Q: A tryptophan sits on a strand of the ribosomal silencing factor RsfS, among hydrophobic and acidic neighbours. Which antibody side chains suit such a site?

The target is RsfS from Pseudomonadota: MNTDQITAAVVEAIEDIKGQDIVVLDVSAQSSLFERMVIASADSTRQTKAIAHNVQEKLKEAGIPDQGIEGLASGEWVLLDLGSVIVHVMQPAVRQYYNLEALWSAAADQRSRRQSEA

The starting antibody Fv is: VH: EVQLVESGGGLVQPGRSLRLSCTASGFTFSKRFMDWVRQAPGKGLEWVAEIRGWTLFYHTEYAESVKGRFTISRDDSKSIVYLQMNSLRTEDTALYYCTREFSDDDDFPGHHAFDVWGKGTTVTVSS VL: DIQMTQSPSSVSASVGDRVTITCRASQSISNRLNWYQQKPGKAPKLLIYKASSLYSGVPSRFSGSGSGTDFTLTISSLQPEDFASYFCQQAKQAPFTFGGGTKVEME

Backbone model:
């Protein structure tokens, strides 16, 4: 599966468990280590864990085993590493505080300036 | 064993530069947030800088007192955190600790709590 | 920046005493407060995170409480190894500021 197919499978698996506010970001300009960042919210820590587990299982069934998962114990913020795709499932308050879209925008500006100066 | 070892401290004149290094071992380094915290002689603790893991684009934060003069960076292949300190002032004189942010199965990215500390490296800025 | 005001600056106590240290934030930090112990010539050690959660390996005589702006570290029965300085630190937002410290010393 290519990155677009992995991303589509991830979004579907999040939707299966009623994940909310799903955002997909192209991060190829911000990082050479991965290509997509998927961000979603869940109303409870239990739902956060269930979403993350479902993504993990669906992608494993499709031949894409995860390379790591972090934050499952609390469920406030779960990170799933699928290689080219990094998935974040976050409680809404945690998501608002860390504001990953702002990090994404700032990283793009910084990397673009470095490359134009090369 | 989880360990952080700082180096690169010394005596320098105001306006000069130093680069501190912190070598990490005994844990998976690349996604962990790392910090520098300093302590002036006989004084309290002052947080200096944070660098996040590669999944968060190595995002950095700085104390206002060092912003624009200090740069935190990391080399994940060597498990090293750096602090480049430019335009040093006498008030930068301190013991500089490298710290790891606490993150366990309970929370990600953790609690902005510093669970592992090195022994520190001393920077003295004096004429 | 969130200012952390810690009191008292020092306390004289004997083994077996109950010691209480307070920390006040200049604005609400929810439960995002950590406590550290530091002995002379040593690096700090994490005691408590998220206001009341005990870090692994920390004795149960240490406890934390509070939320919002007012926080308390309590040592229920002081032991000889507890004579040290204690620091609070807010973890809500950068810069992650520390309190000024409280020195607990033998009477």
């Amino acid at each position: 599966m290519n990155t677009d197919q992995i991303t589509a499978a991830v979004v579907e698996a999040i939707e299966d468990i009623k994940g909310q506010d799903i955002v997909v970001l192209d991060v190829s300009a911000q990082s050479s280590l991965f290509e997509r960042m998927v961000i979603a919210s869940a109303d409870s820590t239990r739902q956060t864990k269930a979403i993350a587990h479902n993504v993990q299982e669906k992608l494993k069934e499709a031949g894409i085993p995860d390379q790591g998962i972090e934050g499952l114990a609390s469920g406030e913020w779960v990170l799933l590493d699928l290689g080219s795709v990094i998935v974040h499932v976050m409680q809404p308050a945690v998501r608002q505080y860390y504001n990953l879209e702002a990090l994404w925008s700032a990283a793009a500006d910084q990397r673009s300036r470095r490359q134009s100066e090369a | 064993e989880v360990q952080l070892v700082e180096s690169g401290g010394g005596l320098v004149q105001p306006g000069r530069s130093l680069r501190l290094s912190c070598t990490a071992s005994g844990f998976t380094f690349s996604k962990r947030f790392m910090d520098w915290v300093r302590q002036a002689p006989g004084k309290g603790l002052e947080w200096v800088a944070e660098i996040r893991g590669w999944t968060l684009f190595y995002h950095t934060e700085y104390a206002e007192s060092v912003k624009g003069r200090f740069t935190i960076s990391r080399d994940d292949s060597k498990s090293i955190v750096y602090l480049q300190m430019n335009s040093l002032r006498t008030e930068d004189t301190a013991l500089y600790y490298c710290t790891r942010e606490f993150s366990d199965d309970d929370d990600f990215p953790g609690h902005h709590a510093f669970d592992v500390w090195g022994k520190g490296t001393t920077v003295t800025v004096s004429s | 920046d969130i200012q952390m005001t810690q009191s008292p600056s020092s306390v004289s106590a004997s083994v077996g005493d109950r010691v209480t240290i307070t920390c006040r934030a200049s604005q609400s930090i929810s439960n995002r407060l950590n406590w550290y112990q530091q002995k002379p010539g040593k690096a700090p050690k994490l005691l408590i995170y998220k206001a009341s959660s005990l870090y692994s390996g920390v004795p149960s005589r240490f406890s934390g409480s509070g939320s919002g702006t007012d926080f308390t570290l309590t040592i229920s029965s002081l032991q000889p190894e507890d004579f040290a300085s204690y620091f609070c630190q807010q973890a809500k937002q950068a810069p992650f500021t520390f309190g000024g410290g409280t020195k607990v010393e033998m009477e």

A: That tryptophan is the target's W77. Binder residues are marked heavy or light, all others belong to the target, and numbering runs sequentially along each chain. Every structure and binding effect here is computed, not measured.

Q: What happens with heavy F108R and light Q93L?

A: Heavy F108, in CDR-H3, rests against the target's E70, W77 and L79, while light Q93 grazes Y97. The pair is predicted to destabilize the complex greatly and is dropped. No reliable pose emerges. Arginine probably suits that largely hydrophobic patch poorly, though neither mutation is tested alone.

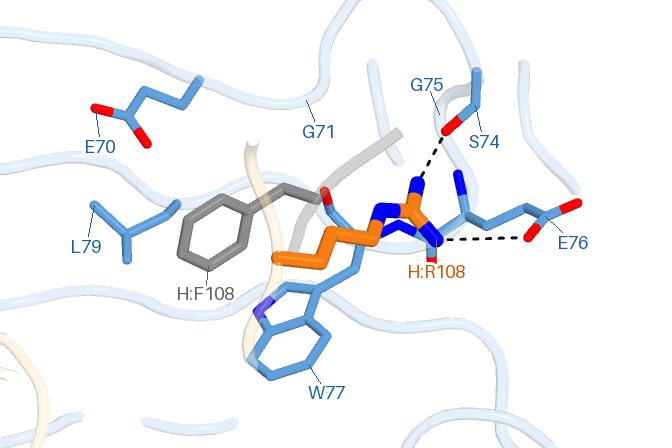
Heavy F108R near E70, W77 and L79, with the old side chain gray, the new one orange and target residues blue. Each close-up shows one of several predicted models, with close polar atoms joined by dashes; the text goes by what most predictions agree on, which may be fewer bonds.

Q: What about heavy K31F with light F96V?

A: Heavy K31, in CDR-H1, forms salt bridges with E70 and D81, and light F96 brushes Y97. A large destabilization is predicted, so the start stands. The binding geometry becomes uncertain. A phenyl ring may fit badly beside those acids, but the light mutation could also contribute.

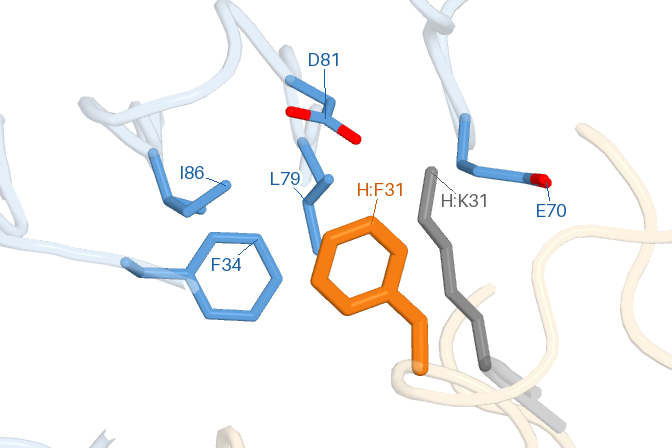
Heavy K31F beside the target's E70 and D81.

Q: And heavy P109D by itself?

A: This CDR-H3 proline lies against W77 and Y98. Aspartate is predicted to destabilize the complex severely and is not kept. Its contacts cannot be assigned with confidence, but burying a negative charge against aromatic rings is likely costly.

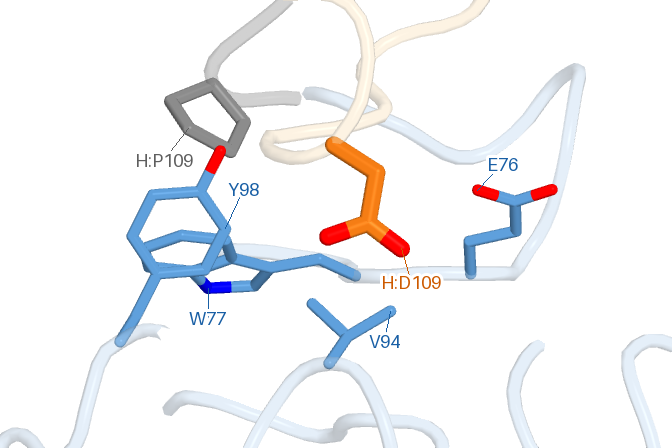
Heavy P109D, laid onto the earlier design's pose, near the target's W77 and Y98.

Q: How does heavy F57L fare?

A: Heavy F57, in CDR-H2, spreads across V27, Q30, S31, F34, M37, L103 and W104. Predicted stability is essentially unchanged, and the start remains the best design so far. Leucine touches just F34 and M37, while light A94 gains a backbone hydrogen bond to Y97. The ring's wider reach seems dispensable.

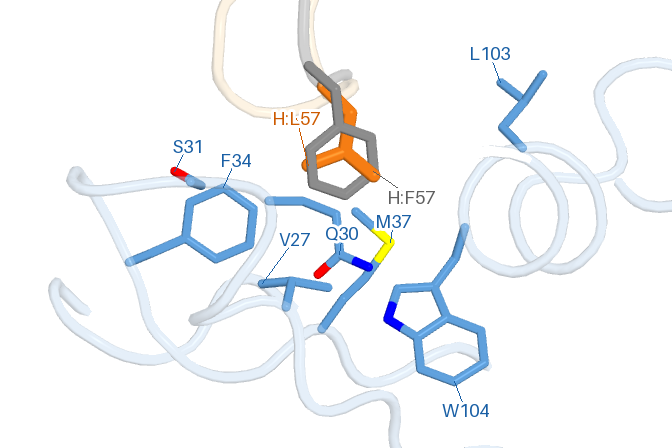
Heavy F57L among the target's V27, F34, M37 and L103.

Q: What do heavy G110I and H112L do together?

A: Both sit in CDR-H3, where the glycine skims Y98 and the histidine skims Y97 and Y98. The mutations are predicted to destabilize the complex and are set aside. Without a dependable pose, it is unclear whether a changed loop shape or the missing histidine matters more.

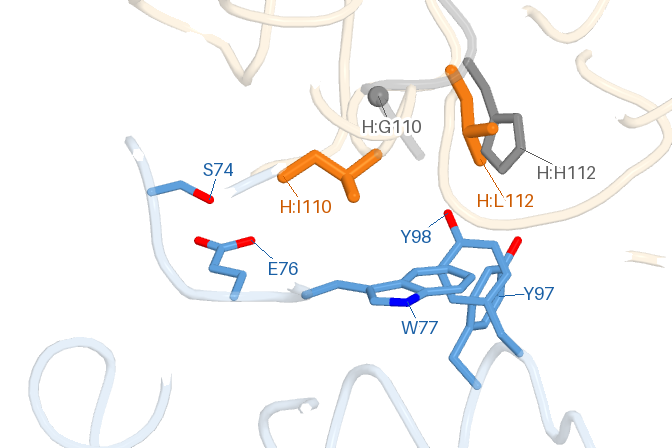
Heavy G110I and H112L, laid onto the earlier design's pose, near the target's Y97 and Y98.

Q: Suppose the design carries heavy L56Y and light Q93Y?

A: Heavy L56 leans on W77, and light Q93 has only marginal contact with Y97. The prediction is a strongly destabilized complex, so neither stays. The antibody cannot be placed reliably. Tyrosine may be too large for the space beside W77, although the light mutation clouds that reading.

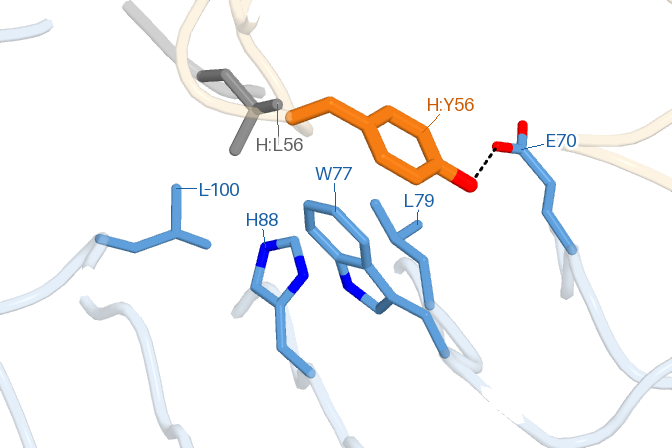
Heavy L56Y near the target's W77, L79 and H88.

Q: And heavy K31H with heavy L56W?

A: These replace the lysine that pairs with E70 and D81 and the leucine against W77. They too are predicted to destabilize the complex greatly and are discarded. No trustworthy pose results. Crowding by a ring at either position would fit the earlier designs, but is not isolated here.

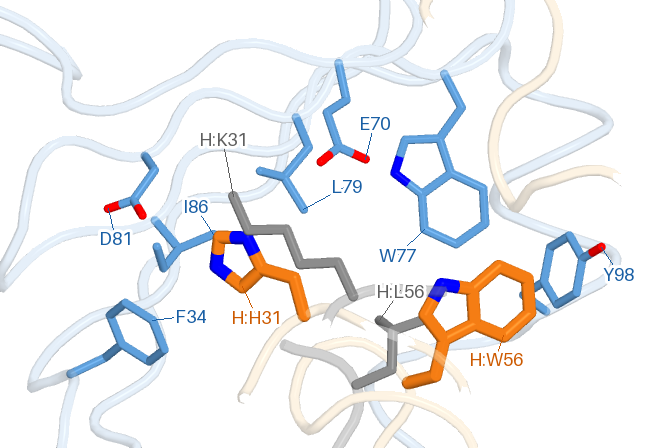
Heavy L56W and K31H near the target's E70, W77 and D81.

Q: What comes of heavy P109L and light K92N?

A: Heavy P109 contacts W77 and Y98, and light K92 makes a backbone hydrogen bond to Y97. Modelled stability holds about level, and the start is retained. Leucine keeps both aromatic partners, while light N92 only brushes Y97. Heavy F33 and R52 pick up contacts with Y98, and heavy K31 loses its bridge to D81. Set beside the aspartate result, this suggests that heavy 109 needs a nonpolar side chain more than proline specifically.

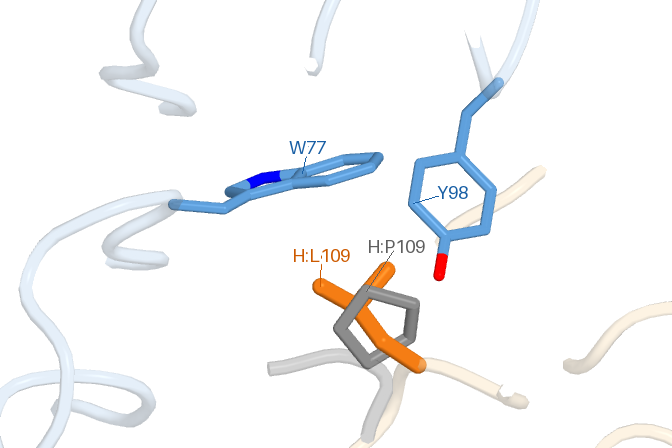
Heavy P109L beside the target's W77 and Y98.

Q: What if heavy F57L comes with light Y55H?

A: Heavy F57 covers the patch around F34, whereas light Y55, in CDR-L2, has no persistent target contact. This pair is predicted to stabilize the complex, and both carry forward in the best design so far. Heavy L57 touches V27 and F34, and light H55 makes no lasting contact. Since heavy F57L alone is neutral, light Y55H seems to matter, alone or in combination, but the contacts do not explain how.

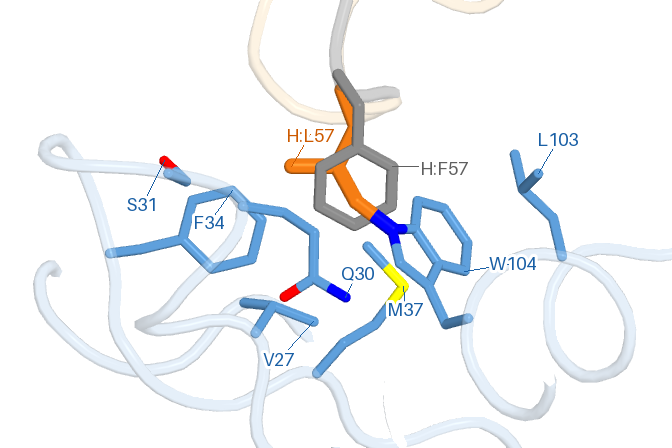
Heavy F57L near the target's V27, F34 and M37.

Q: From there, what about heavy T55R and L57I?

A: Heavy T55 sits against L79 and I86, and heavy L57 against V27 and F34. Destabilization is predicted, so both mutations are left behind. Arginine forms a salt bridge with E70 and keeps L79 but leaves I86, while isoleucine adds Q30 and S31. Despite new contacts at Y97, heavy K31 loses D81 and heavy W54 loses I86. The long arginine may disturb its neighbours by more than its salt bridge repays.

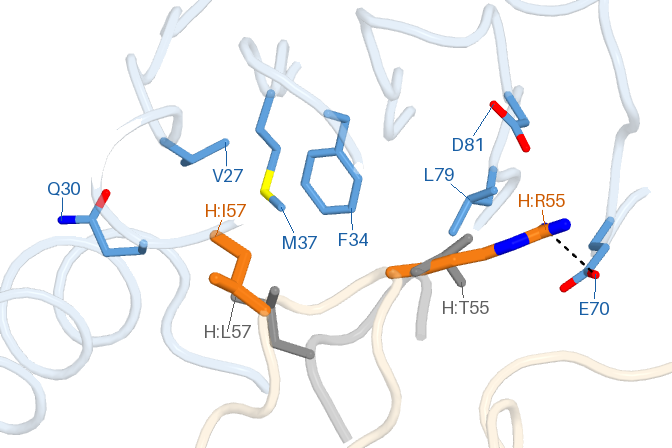
Heavy L57I and T55R near the target's V27, F34, E70 and L79.

Q: How about heavy W54V with heavy L57Y?

A: Heavy W54, in CDR-H2, nestles against L33, F34 and I86, and heavy L57 meets V27 and F34. The complex is predicted to be much less stable, and the design is dropped. Its pose is unresolved. Because heavy 57 accommodates phenylalanine, shrinking the tryptophan is the likelier cause, though tyrosine's hydroxyl could also interfere.

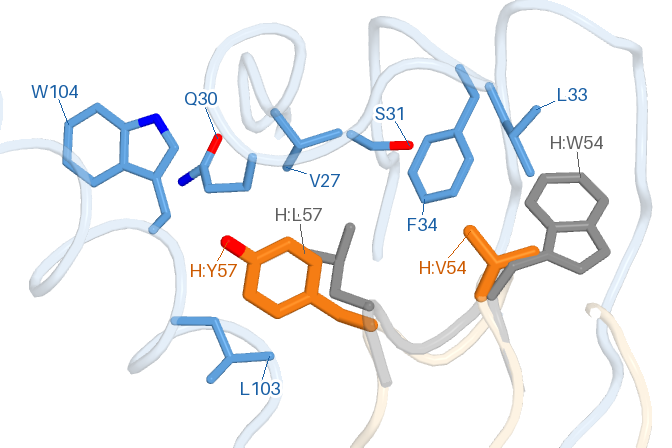
Heavy L57Y and W54V near the target's V27, L33 and F34.

Q: What is predicted for heavy K31F with light K92L?

A: Heavy K31 bridges to E70 and D81, and light K92 now only grazes Y97. The pair is expected to destabilize the complex sharply and is not adopted. Again there is no reliable pose. Each design with a ring at heavy 31 fares badly, which hints at a poor fit, though each carries another mutation.

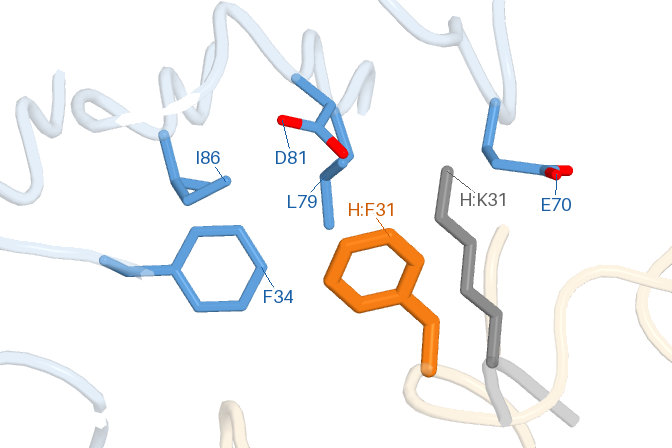
Heavy K31F near the target's E70, L79 and D81.

Q: And heavy R52Y with heavy F108Y?

A: Heavy R52 lies against Y98, and heavy F108 against E70, W77 and L79. Computed stability scarcely moves, leaving the best design so far in place. Heavy Y108 keeps the same partners, heavy Y52 barely reaches Y98, and heavy T55 gains a backbone hydrogen bond to H88. Either aromatic ring appears to serve at heavy 108.

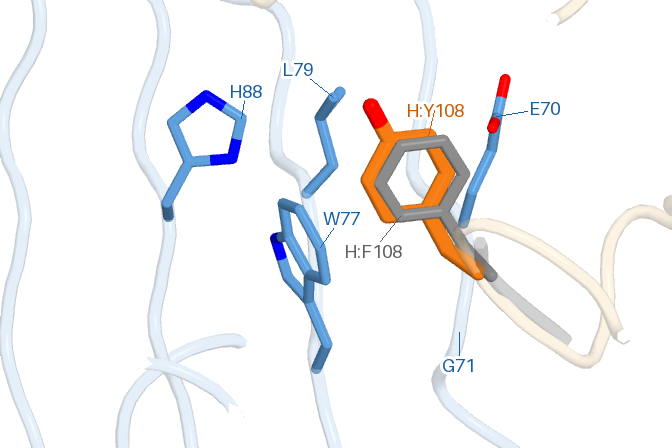
Heavy F108Y beside the target's E70, W77 and L79.

Q: What does heavy W54L do alone?

A: It replaces the tryptophan resting on L33, F34 and I86. That is predicted to destabilize the complex greatly, so tryptophan stays. No convincing pose is found. Leucine is hydrophobic too, so this patch probably needs the broad, flat indole, which valine also lacks.

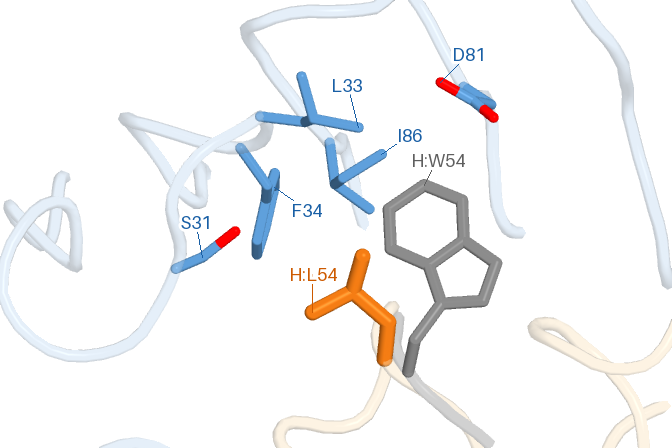
Heavy W54L near the target's L33, F34 and I86.

Q: And heavy G110P alone?

A: In the best design so far, this glycine has no consistent target contact. Proline is predicted to stabilize the complex greatly and is carried forward. Heavy P110 makes a backbone hydrogen bond to Y98, and heavy R52 trades packing on Y98 for a hydrogen bond to its backbone. Heavy T55 bonds to H88 and heavy H112 settles against Y97, while heavy K31 loses D81 and heavy D106 stops packing against A73. Proline restricts the backbone, so it may hold CDR-H3 in a shape suited to binding.

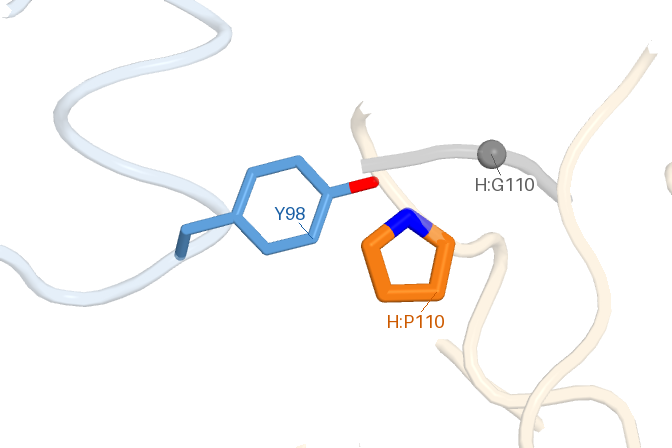
Heavy G110P beside the target's Y98.

Q: What follows from heavy T55M and F108N?

A: Heavy T55 touches L79 and I86 and has a backbone hydrogen bond to H88, while heavy F108 covers E70, W77 and L79. Strong destabilization is predicted, and neither mutation is kept. Methionine retains only L79, asparagine has no stable contact, and heavy L56 comes away from H88. Losing the ring against W77 plausibly hurts, but methionine may share the blame.

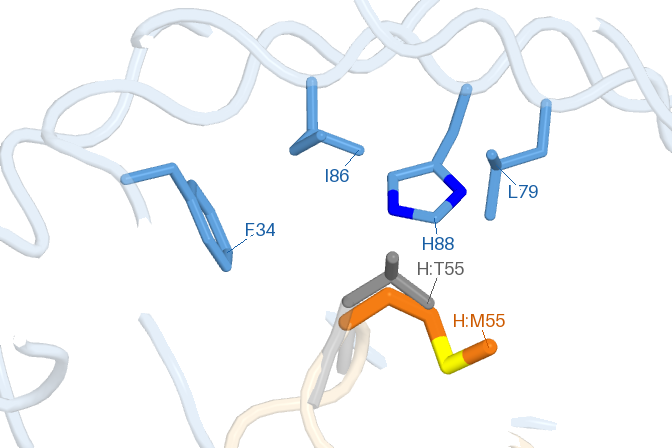
Heavy T55M near the target's L79, I86 and H88.

Q: How do heavy G53T and H111R fare?

A: Heavy G53 makes no regular target contact, and heavy H111 just skims Y97 and Y98. Together the mutations are predicted to stabilize the complex, and both are kept. Heavy R111 forms a salt bridge with E76, which heavy P109 now also touches. Heavy T53 still lacks a steady partner, and heavy K31 loses its bridge to E70. The new charge pair is a likely reason, though threonine could help by shaping CDR-H2.

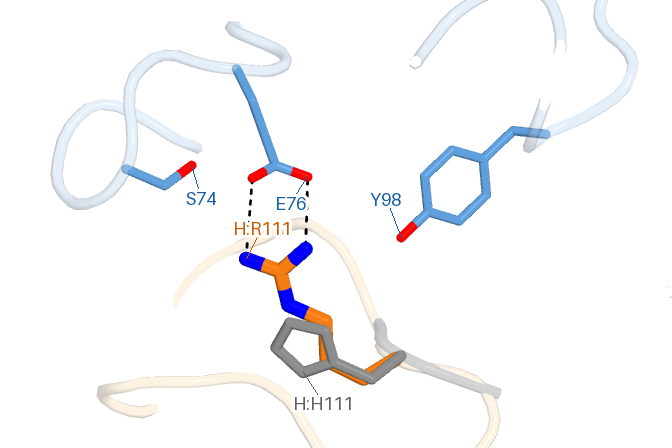
Heavy H111R near the target's S74, E76 and Y98.

Q: Which design is best overall?

A: The one with heavy G53T, F57L, G110P and H111R plus light Y55H, which is predicted to form a far more stable complex than the start, with a confidently modelled interface.

Its sequence is: VH: EVQLVESGGGLVQPGRSLRLSCTASGFTFSKRFMDWVRQAPGKGLEWVAEIRTWTLLYHTEYAESVKGRFTISRDDSKSIVYLQMNSLRTEDTALYYCTREFSDDDDFPPRHAFDVWGKGTTVTVSS VL: DIQMTQSPSSVSASVGDRVTITCRASQSISNRLNWYQQKPGKAPKLLIYKASSLHSGVPSRFSGSGSGTDFTLTISSLQPEDFASYFCQQAKQAPFTFGGGTKVEME

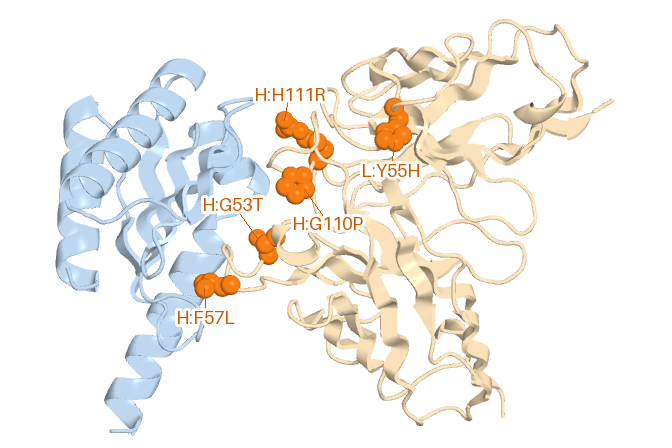
The whole final complex, with the target pale blue, the binder pale orange and side chains that differ from the start as orange spheres.

Q: So what does this target want from a binder?

A: The predictions favor a hydrophobic core built from CDR-H2 and CDR-H3. That means tryptophan at heavy 54 against L33, F34 and I86, phenylalanine or tyrosine at heavy 108 over W77 and L79, and a nonpolar residue at heavy 109 against W77 and Y98. Threonine suits heavy 55 and leucine heavy 56, while heavy 57 accepts leucine or phenylalanine. Around that core, they favor proline at heavy 110 by Y98 and, less certainly, arginine at heavy 111 facing E76.

They argue against shrinking heavy W54 or putting aspartate at heavy 109. On the weaker evidence of paired mutations, they also disfavor polar, nonaromatic residues at heavy 108, long side chains at heavy 55, and rings at heavy 31 or 56.